Q: A tyrosine on one of the target's helices stands out in a site rich in lysine and arginine. The target is the COX assembly mitochondrial protein of Cacopsylla melanoneura, and the binder is a 65-residue minibinder.

Target: MPEDRPDTPDRPSRNLGPHGLGDPDDRFLRKIEKDVLVEKMMRDIARTEKCVELTEELEKCGREHGWKGVFNCRDQNNKMKECMGYWYKNDTFRQEVTELYLKERSNYRKTGLTKQMKQELEKQGYEVNIR

Starting binder: QTFSVDEFVEIMRAIEGDEDGSADYYRDFYEEMMKEVGASKRATKKQMKEYLALYPDYAEFAAFL

Folding the sequences together gives this model.
């Protein structure tokens, strides 16, 4: 059987996977993934799924006031910041998003396609193989 | 071609859209990349491209390097 090297926290997976992008089954998270990329996904999900009404209210206020929204939408902005801060501090939410990130990374390593690339292909009318 | 840590920091700030307070973090990331790719002074463009391509969030940028 082929031998495996021990995993280390500071090294990319040596299993290149079907596209040379890393092992789709590797669950190790590098520091950048834990500290930047998962949190970026948390922000995106919180805005679209957890703080939806506040996001819509802030956007509506911004449309009504234009650039004066800096002054006229402070309450909406403060409520949005409070909602986002709650979710950033929620460890259960962080764990859930971490699993989503690992799933996204696994799919990327299996297919060579990011979520954005898949969405762009679907917008152009191509079907993307989704399970 | 190679990239210094300062050039890398500016690239990462441009990619992520964050400007304030993040430079030290991207310096630490550059040093972690250097250790993983085995570079001693500066990372080559190829090393940086291959390292960033490991992350779905940077795949598009890595393709343009």
């Amino acid at each position: 059987m082929p031998e495996d090297r021990p995993d280390t926290p500071d090294r990319p997976s040596r299993n290149l996977g079907p596209h040379g992008l890393g092992d789709p089954d590797d669950r190790f998270l590098r520091k950048i993934e834990k500290d930047v990329l998962v949190e970026k996904m948390m922000r995106d999900i919180a805005r679209t799924e957890k703080c939806v009404e506040l996001t819509e209210e802030l956007e509506k206020c911004g449309r009504e006031h234009g650039w004066k929204g800096v002054f006229n939408c402070r309450d909406q902005n403060n409520k949005m910041k409070e909602c986002m801060g709650y979710w950033y501090k929620n460890d259960t939410f962080r764990q859930e998003v971490t699993e989503l990130y690992l799933k996204e990374r696994s799919n990327y390593r299996k297919t060579g396609l990011t979520k954005q690339m898949k969405q762009e292909l679907e917008k152009q009318g191509y079907e993307v193989n989704i399970r | 071609q190679t990239f210094s840590v300062d050039e890398f920091v500016e690239i990462m700030r441009a990619i992520e859209g964050d400007e304030d307070g993040s430079a030290d973090y991207y310096r630490d990331f550059y040093e972690e990349m250097m250790k993983e790719v085995g570079a001693s002074k500066r990372a080559t463009k190829k090393q940086m491209k291959e390292y960033l391509a490991l992350y779905p969030d940077y795949a598009e940028f890595a393709a343009f390097l």

Where do the two meet?

A: That tyrosine, target Y108, meets the binder around the start of binder helix 4. Other contacts run along target R30 to K40, where I32, V36 and L37 lie among charged residues. All structures and binding effects here are computed predictions, not laboratory measurements.

Q: Binder A59, in helix 4, rests against target Y108. With A59F, would you expect a stronger or weaker binder?

A: Much weaker, by prediction, so the starting sequence remains the working design. No reliable bound arrangement emerges, possibly because the ring is too bulky for the space beside Y108.

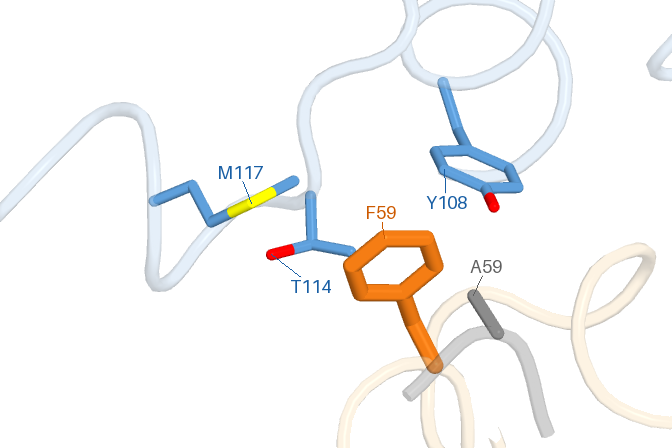
Binder mutation A59F is shown with the old side chain gray, the new one orange, and target Y108, T114 and M117 blue. These views use one predicted model apiece and draw its polar contacts as dashes; a bond that most other predictions lack is treated as absent in the text.

Q: Binder E16, in helix 1, forms a salt bridge with target K40. Can you tell me whether E16M improves affinity?

A: Yes, predicted affinity improves, and E16M enters the working design. Methionine lies against K40, probably trading an exposed charge pair for nonpolar contact with the lysine's hydrocarbon stem.

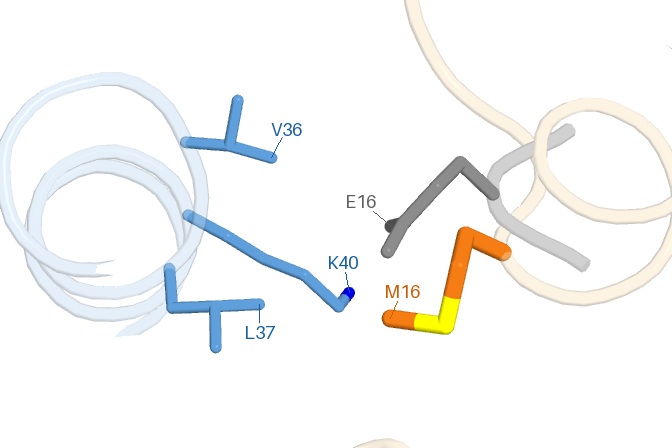
Binder E16M is shown with target V36, L37 and K40.

Q: Binder D57, in helix 4, touches target L37. Does D57F give stronger binding than the working design?

A: No, modelled binding weakens, and aspartate stays. Phenylalanine touches target L37 and K40, while binder E60 gains contacts with target T114 and Q116. Losing a negative charge near K40 may outweigh these additions.

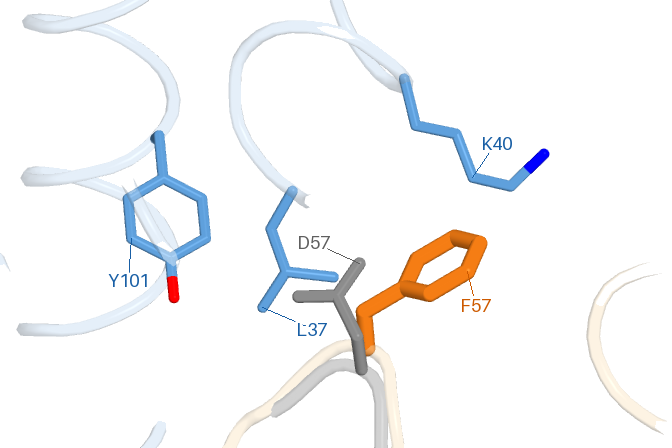
Binder D57F is shown with target L37, K40 and Y101.

Q: Back at binder A59, beside target Y108, would A59V make a stronger or weaker binder?

A: Neither; the prediction is comparable, so alanine stays. Valine keeps Y108 and also reaches target M117. The site seems to accept a little more bulk, though not a phenyl ring.

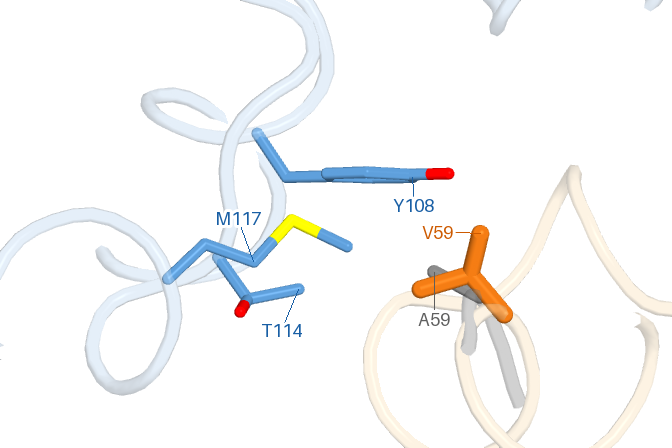
Binder A59V is shown with target Y108, T114 and M117.

Q: Binder Y55, in the loop before helix 4, contacts target R30, I32 and E33 and hydrogen-bonds to R30. Does Y55F improve affinity?

A: Yes, predicted affinity rises greatly, and Y55F is kept. The ring loses the hydrogen bond, retains those neighbours and adds target L37. Without its hydroxyl, which is costly to bury, it probably settles better against the nonpolar surface.

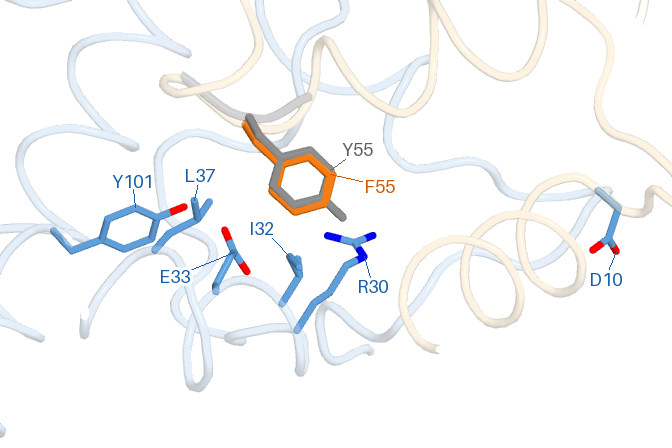
Binder Y55F is shown with target R30, I32, E33 and L37.

Q: Binder D28, in helix 2, makes a salt bridge with target K31. Does D28E bring stronger binding?

A: No, computed binding matches the working design, which keeps aspartate. Glutamate preserves the bridge and leans on K31, but also approaches the negative target D35, so the effects may cancel.

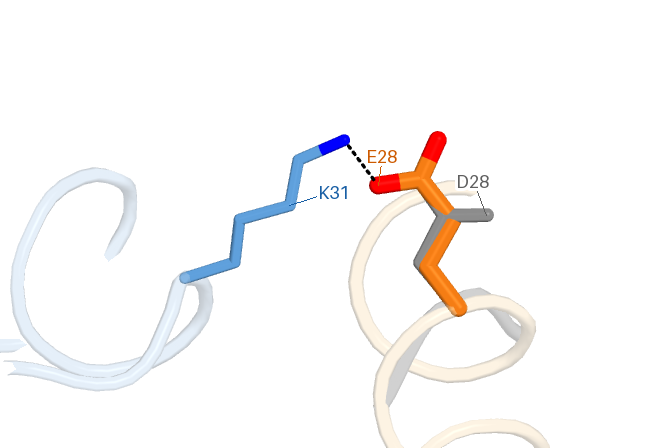
Binder D28E is shown with target K31.

Q: Binder E50, in helix 3, lies against target R14 and pairs with its charge. Would you call E50M stronger or weaker?

A: Neither, as modelled, and it is not adopted. Methionine touches target P9 instead, apparently exchanging one contact for another of similar worth.

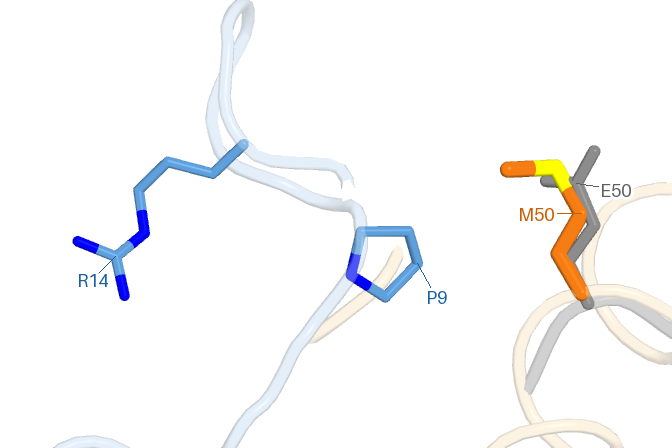
Binder E50M is shown with target P9 and R14.

Q: Binder Y25, in helix 2, touches target D35 and V36, while binder F55 sits against target R30, I32, E33 and L37. Can you say whether Y25V with F55D improves affinity?

A: No, predicted affinity drops sharply, and both are discarded. The binder cannot be placed with confidence. Putting a carboxylate against nonpolar residues and target E33 is a plausible cause, but this variant does not separate the two mutations.

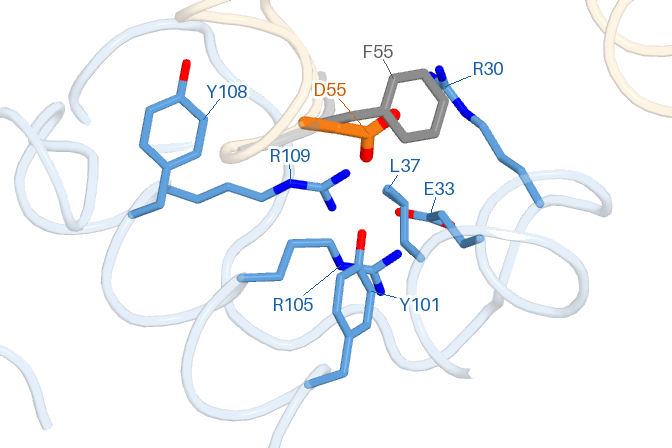
Binder F55D is shown with target R30, E33, L37, Y101 and R105.

Q: Returning to binder D57, against target L37, does D57K strengthen binding?

A: No, expected binding is far weaker, so aspartate remains. There is no dependable complex to inspect. Repulsion from target K40 is possible, and both replacements suggest that the negative charge is useful here.

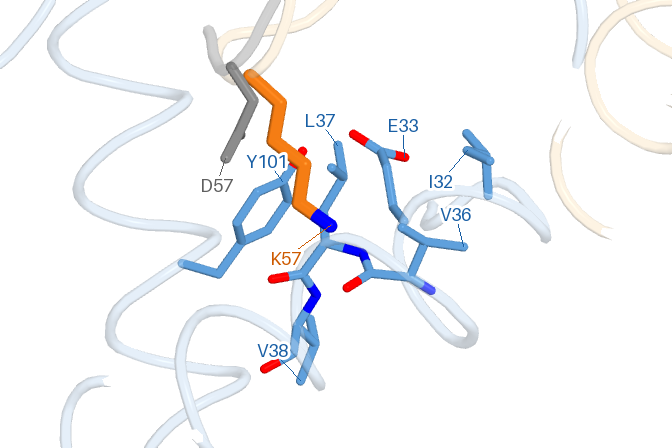
Binder D57K, laid onto the earlier design's pose, is shown with target E33, V36, L37 and Y101.

Q: Binder F29, in helix 2, contacts target I32, and binder E60, in helix 4, grazes target Q116 and M117. Would F29Y with E60Y be stronger or weaker?

A: Much weaker in the prediction, and neither is kept. Binder Y29 touches target K31, I32, D35 and V36, hydrogen-bonding to D35, while binder Y60 only brushes M117. Binder Y25 loses its contact with D35. These changes do not readily explain the drop or show which mutation causes it.

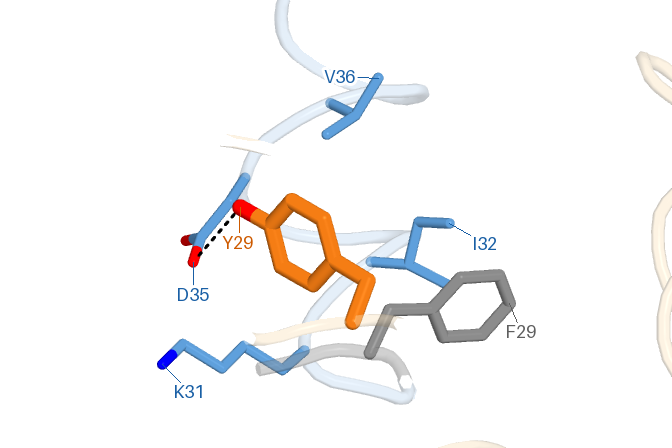
Binder F29Y is shown with target K31, I32, D35 and V36.

Q: Binder Y58, in helix 4, leans on target L37. Is affinity improved by Y58E?

A: No, computed affinity falls steeply, and tyrosine stays. The binder shifts, leaving glutamate only skimming target Y108 and T114. A charged side chain presumably cannot replace the ring against leucine.

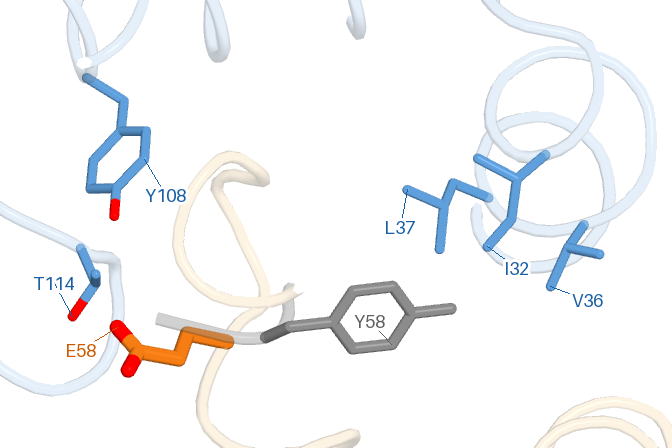
Binder Y58E is shown with target I32, V36, L37, Y108 and T114.

Q: In binder helix 2, Y25 touches target D35 and V36, and F29 touches target I32. Do Y25D and F29M together bring stronger binding?

A: Yes, stronger binding is predicted, and both join the working design. Methionine keeps I32, and aspartate keeps V36 despite sitting near the like charge of D35. Binder E19 gains a backbone hydrogen bond to target R43, and binder D20 now lies against target K40. Slimmer side chains may let that neighbouring loop settle closer, but neither mutation can be credited alone.

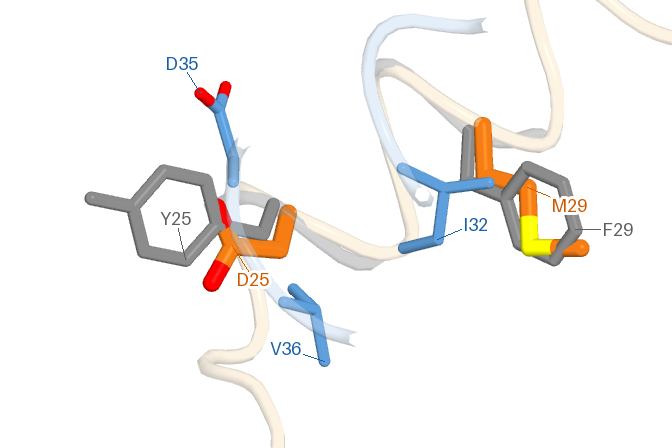
Binder Y25D and F29M are shown with target I32, D35 and V36.

Q: That loop's D20 also forms a salt bridge with target R43. Would D20N give a stronger or weaker binder?

A: Neither; modelled binding is comparable, and aspartate stays. Asparagine still touches target K40 and hydrogen-bonds to R43, suggesting that a neutral polar partner suffices.

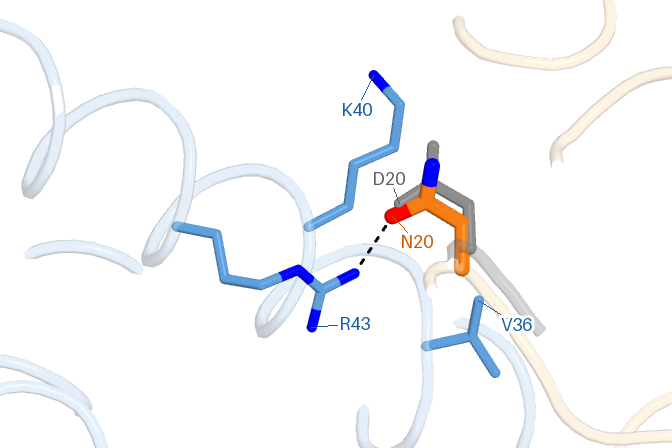
Binder D20N is shown with target V36, K40 and R43.

Q: Binder V37, in helix 2, has no consistent contact with the target. Can you tell me whether V37T improves affinity?

A: No, predicted affinity is steady, so valine is retained. Threonine just grazes target P9, and its similar branched shape probably disturbs little.

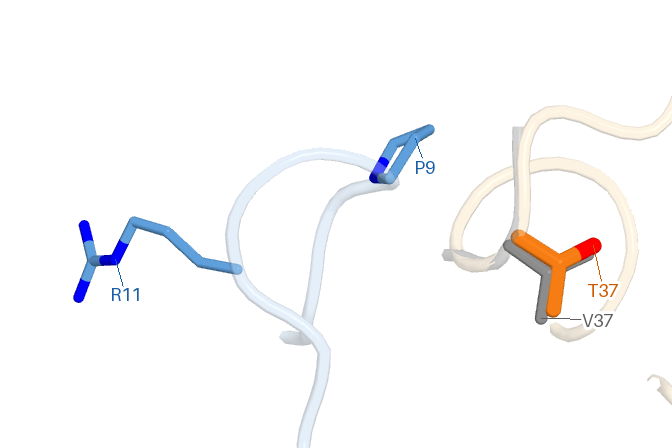
Binder V37T is shown with target P9 and R11.

Q: Binder E36, in helix 2, rests on target R30 and forms a salt bridge with it. Does E36S bind more strongly than the working design?

A: No, computed binding weakens, and glutamate stays. Serine scarcely reaches R30, likely lacking both the length and the charge to hold it. The working design's salt bridge between binder D57 and target K40 also disappears.

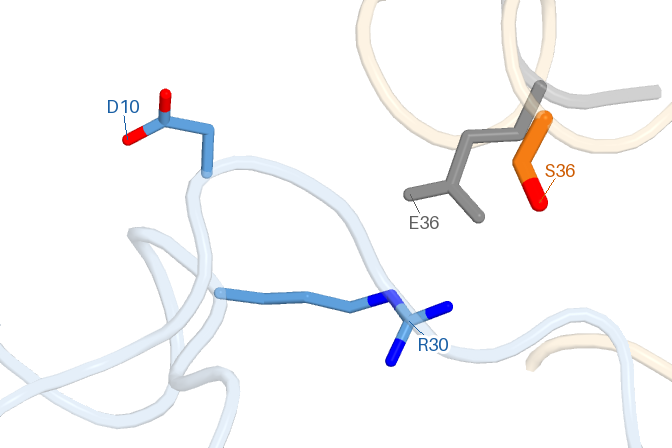
Binder E36S is shown with target D10 and R30.

Q: Binder Y58 now contacts both target I32 and L37. Would you expect Y58F to be stronger or weaker?

A: Neither, by prediction, so tyrosine remains. Phenylalanine keeps L37, though not I32. Set beside Y58E, this suggests that the ring matters more than its hydroxyl.

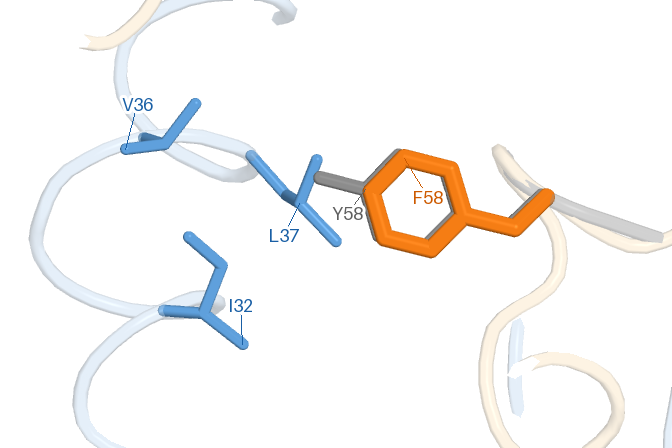
Binder Y58F is shown with target I32, V36 and L37.

Q: Binder P56 begins helix 4, nestled against target R105 and Y108. Does P56G improve affinity?

A: No, modelled affinity drops greatly, and proline is kept. The binder changes position, and glycine makes only glancing contact with target Y108 and T114. Proline probably supplies both a packing surface and a rigid backbone, and glycine offers neither.

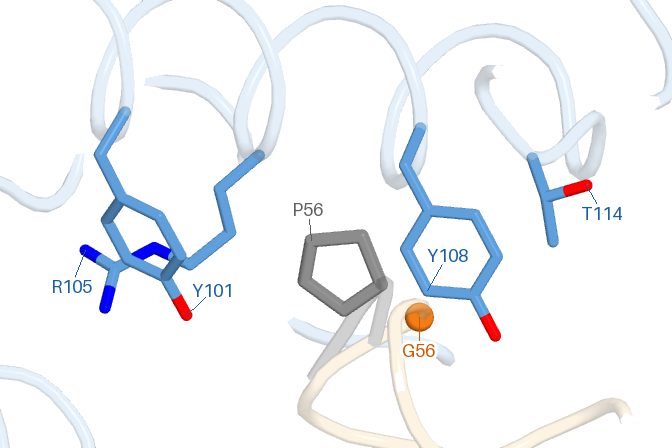
Binder P56G is shown with target Y101, R105, Y108 and T114.

Q: Binder V37 still makes no lasting target contact. Does V37D bring stronger binding?

A: No, predicted binding is far weaker, and valine stays. Aspartate makes no steady contact either, yet binder E36 and Y51 lose their packing against target R30, and binder D57 loses its bridge to target K40. The effect seems indirect: unlike threonine, a charged residue may disrupt the binder's own helix packing.

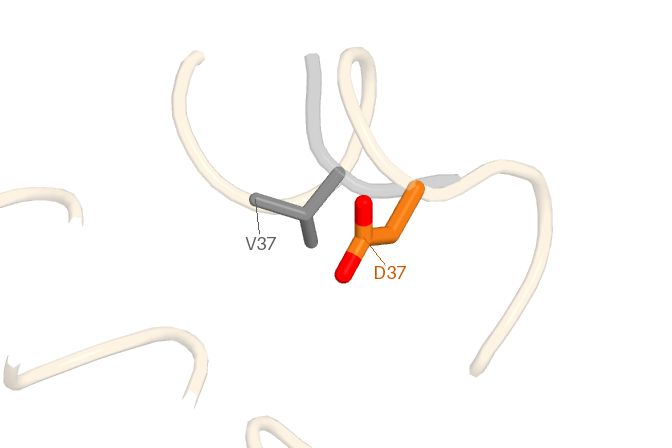
Binder V37D is shown with the old binder laid onto the new pose and no target residue close enough to draw.

Q: Which design comes out best overall?

A: The one carrying E16M, Y25D, F29M and Y55F. It is predicted to bind far better than the start, with a confidently modelled interface.

Its sequence is: QTFSVDEFVEIMRAIMGDEDGSADDYRDMYEEMMKEVGASKRATKKQMKEYLALFPDYAEFAAFL

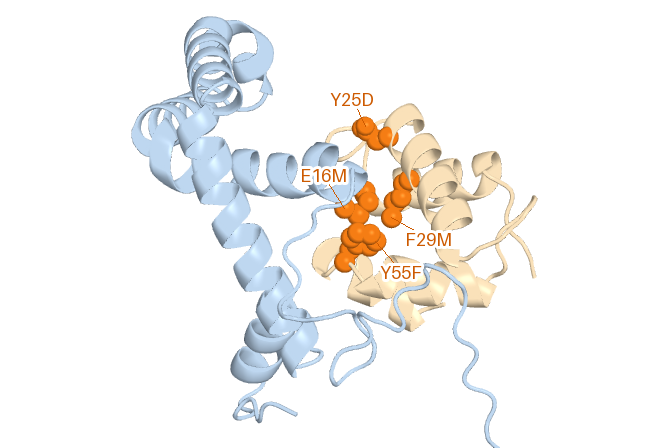
The whole final complex is shown with the target pale blue, the binder pale orange, and side chains that differ from the start as orange spheres.

Q: What does this target want from a binder?

A: The predictions favor an interface centred on binder positions 55 to 59. Phenylalanine at 55 covers target R30, I32, E33 and L37, and proline at 56 meets target R105 and Y108. Aspartate suits 57, near target K40, while 58 prefers an aromatic ring against target L37 and 59 a small side chain beside target Y108.

Around that centre, they favor binder methionine at 16 against target K40 and glutamate at 36 for target R30. Binder D25 and M29 are favored as a pair, and either aspartate or asparagine at 20 serves target R43.

They disfavor glycine at binder position 56, lysine or phenylalanine at 57, glutamate at 58, a large ring at 59, and aspartate at 37, even though that position has no steady target contact. The pairs Y25V with F55D and F29Y with E60Y also fare poorly. Added contacts alone are an unreliable guide to predicted binding.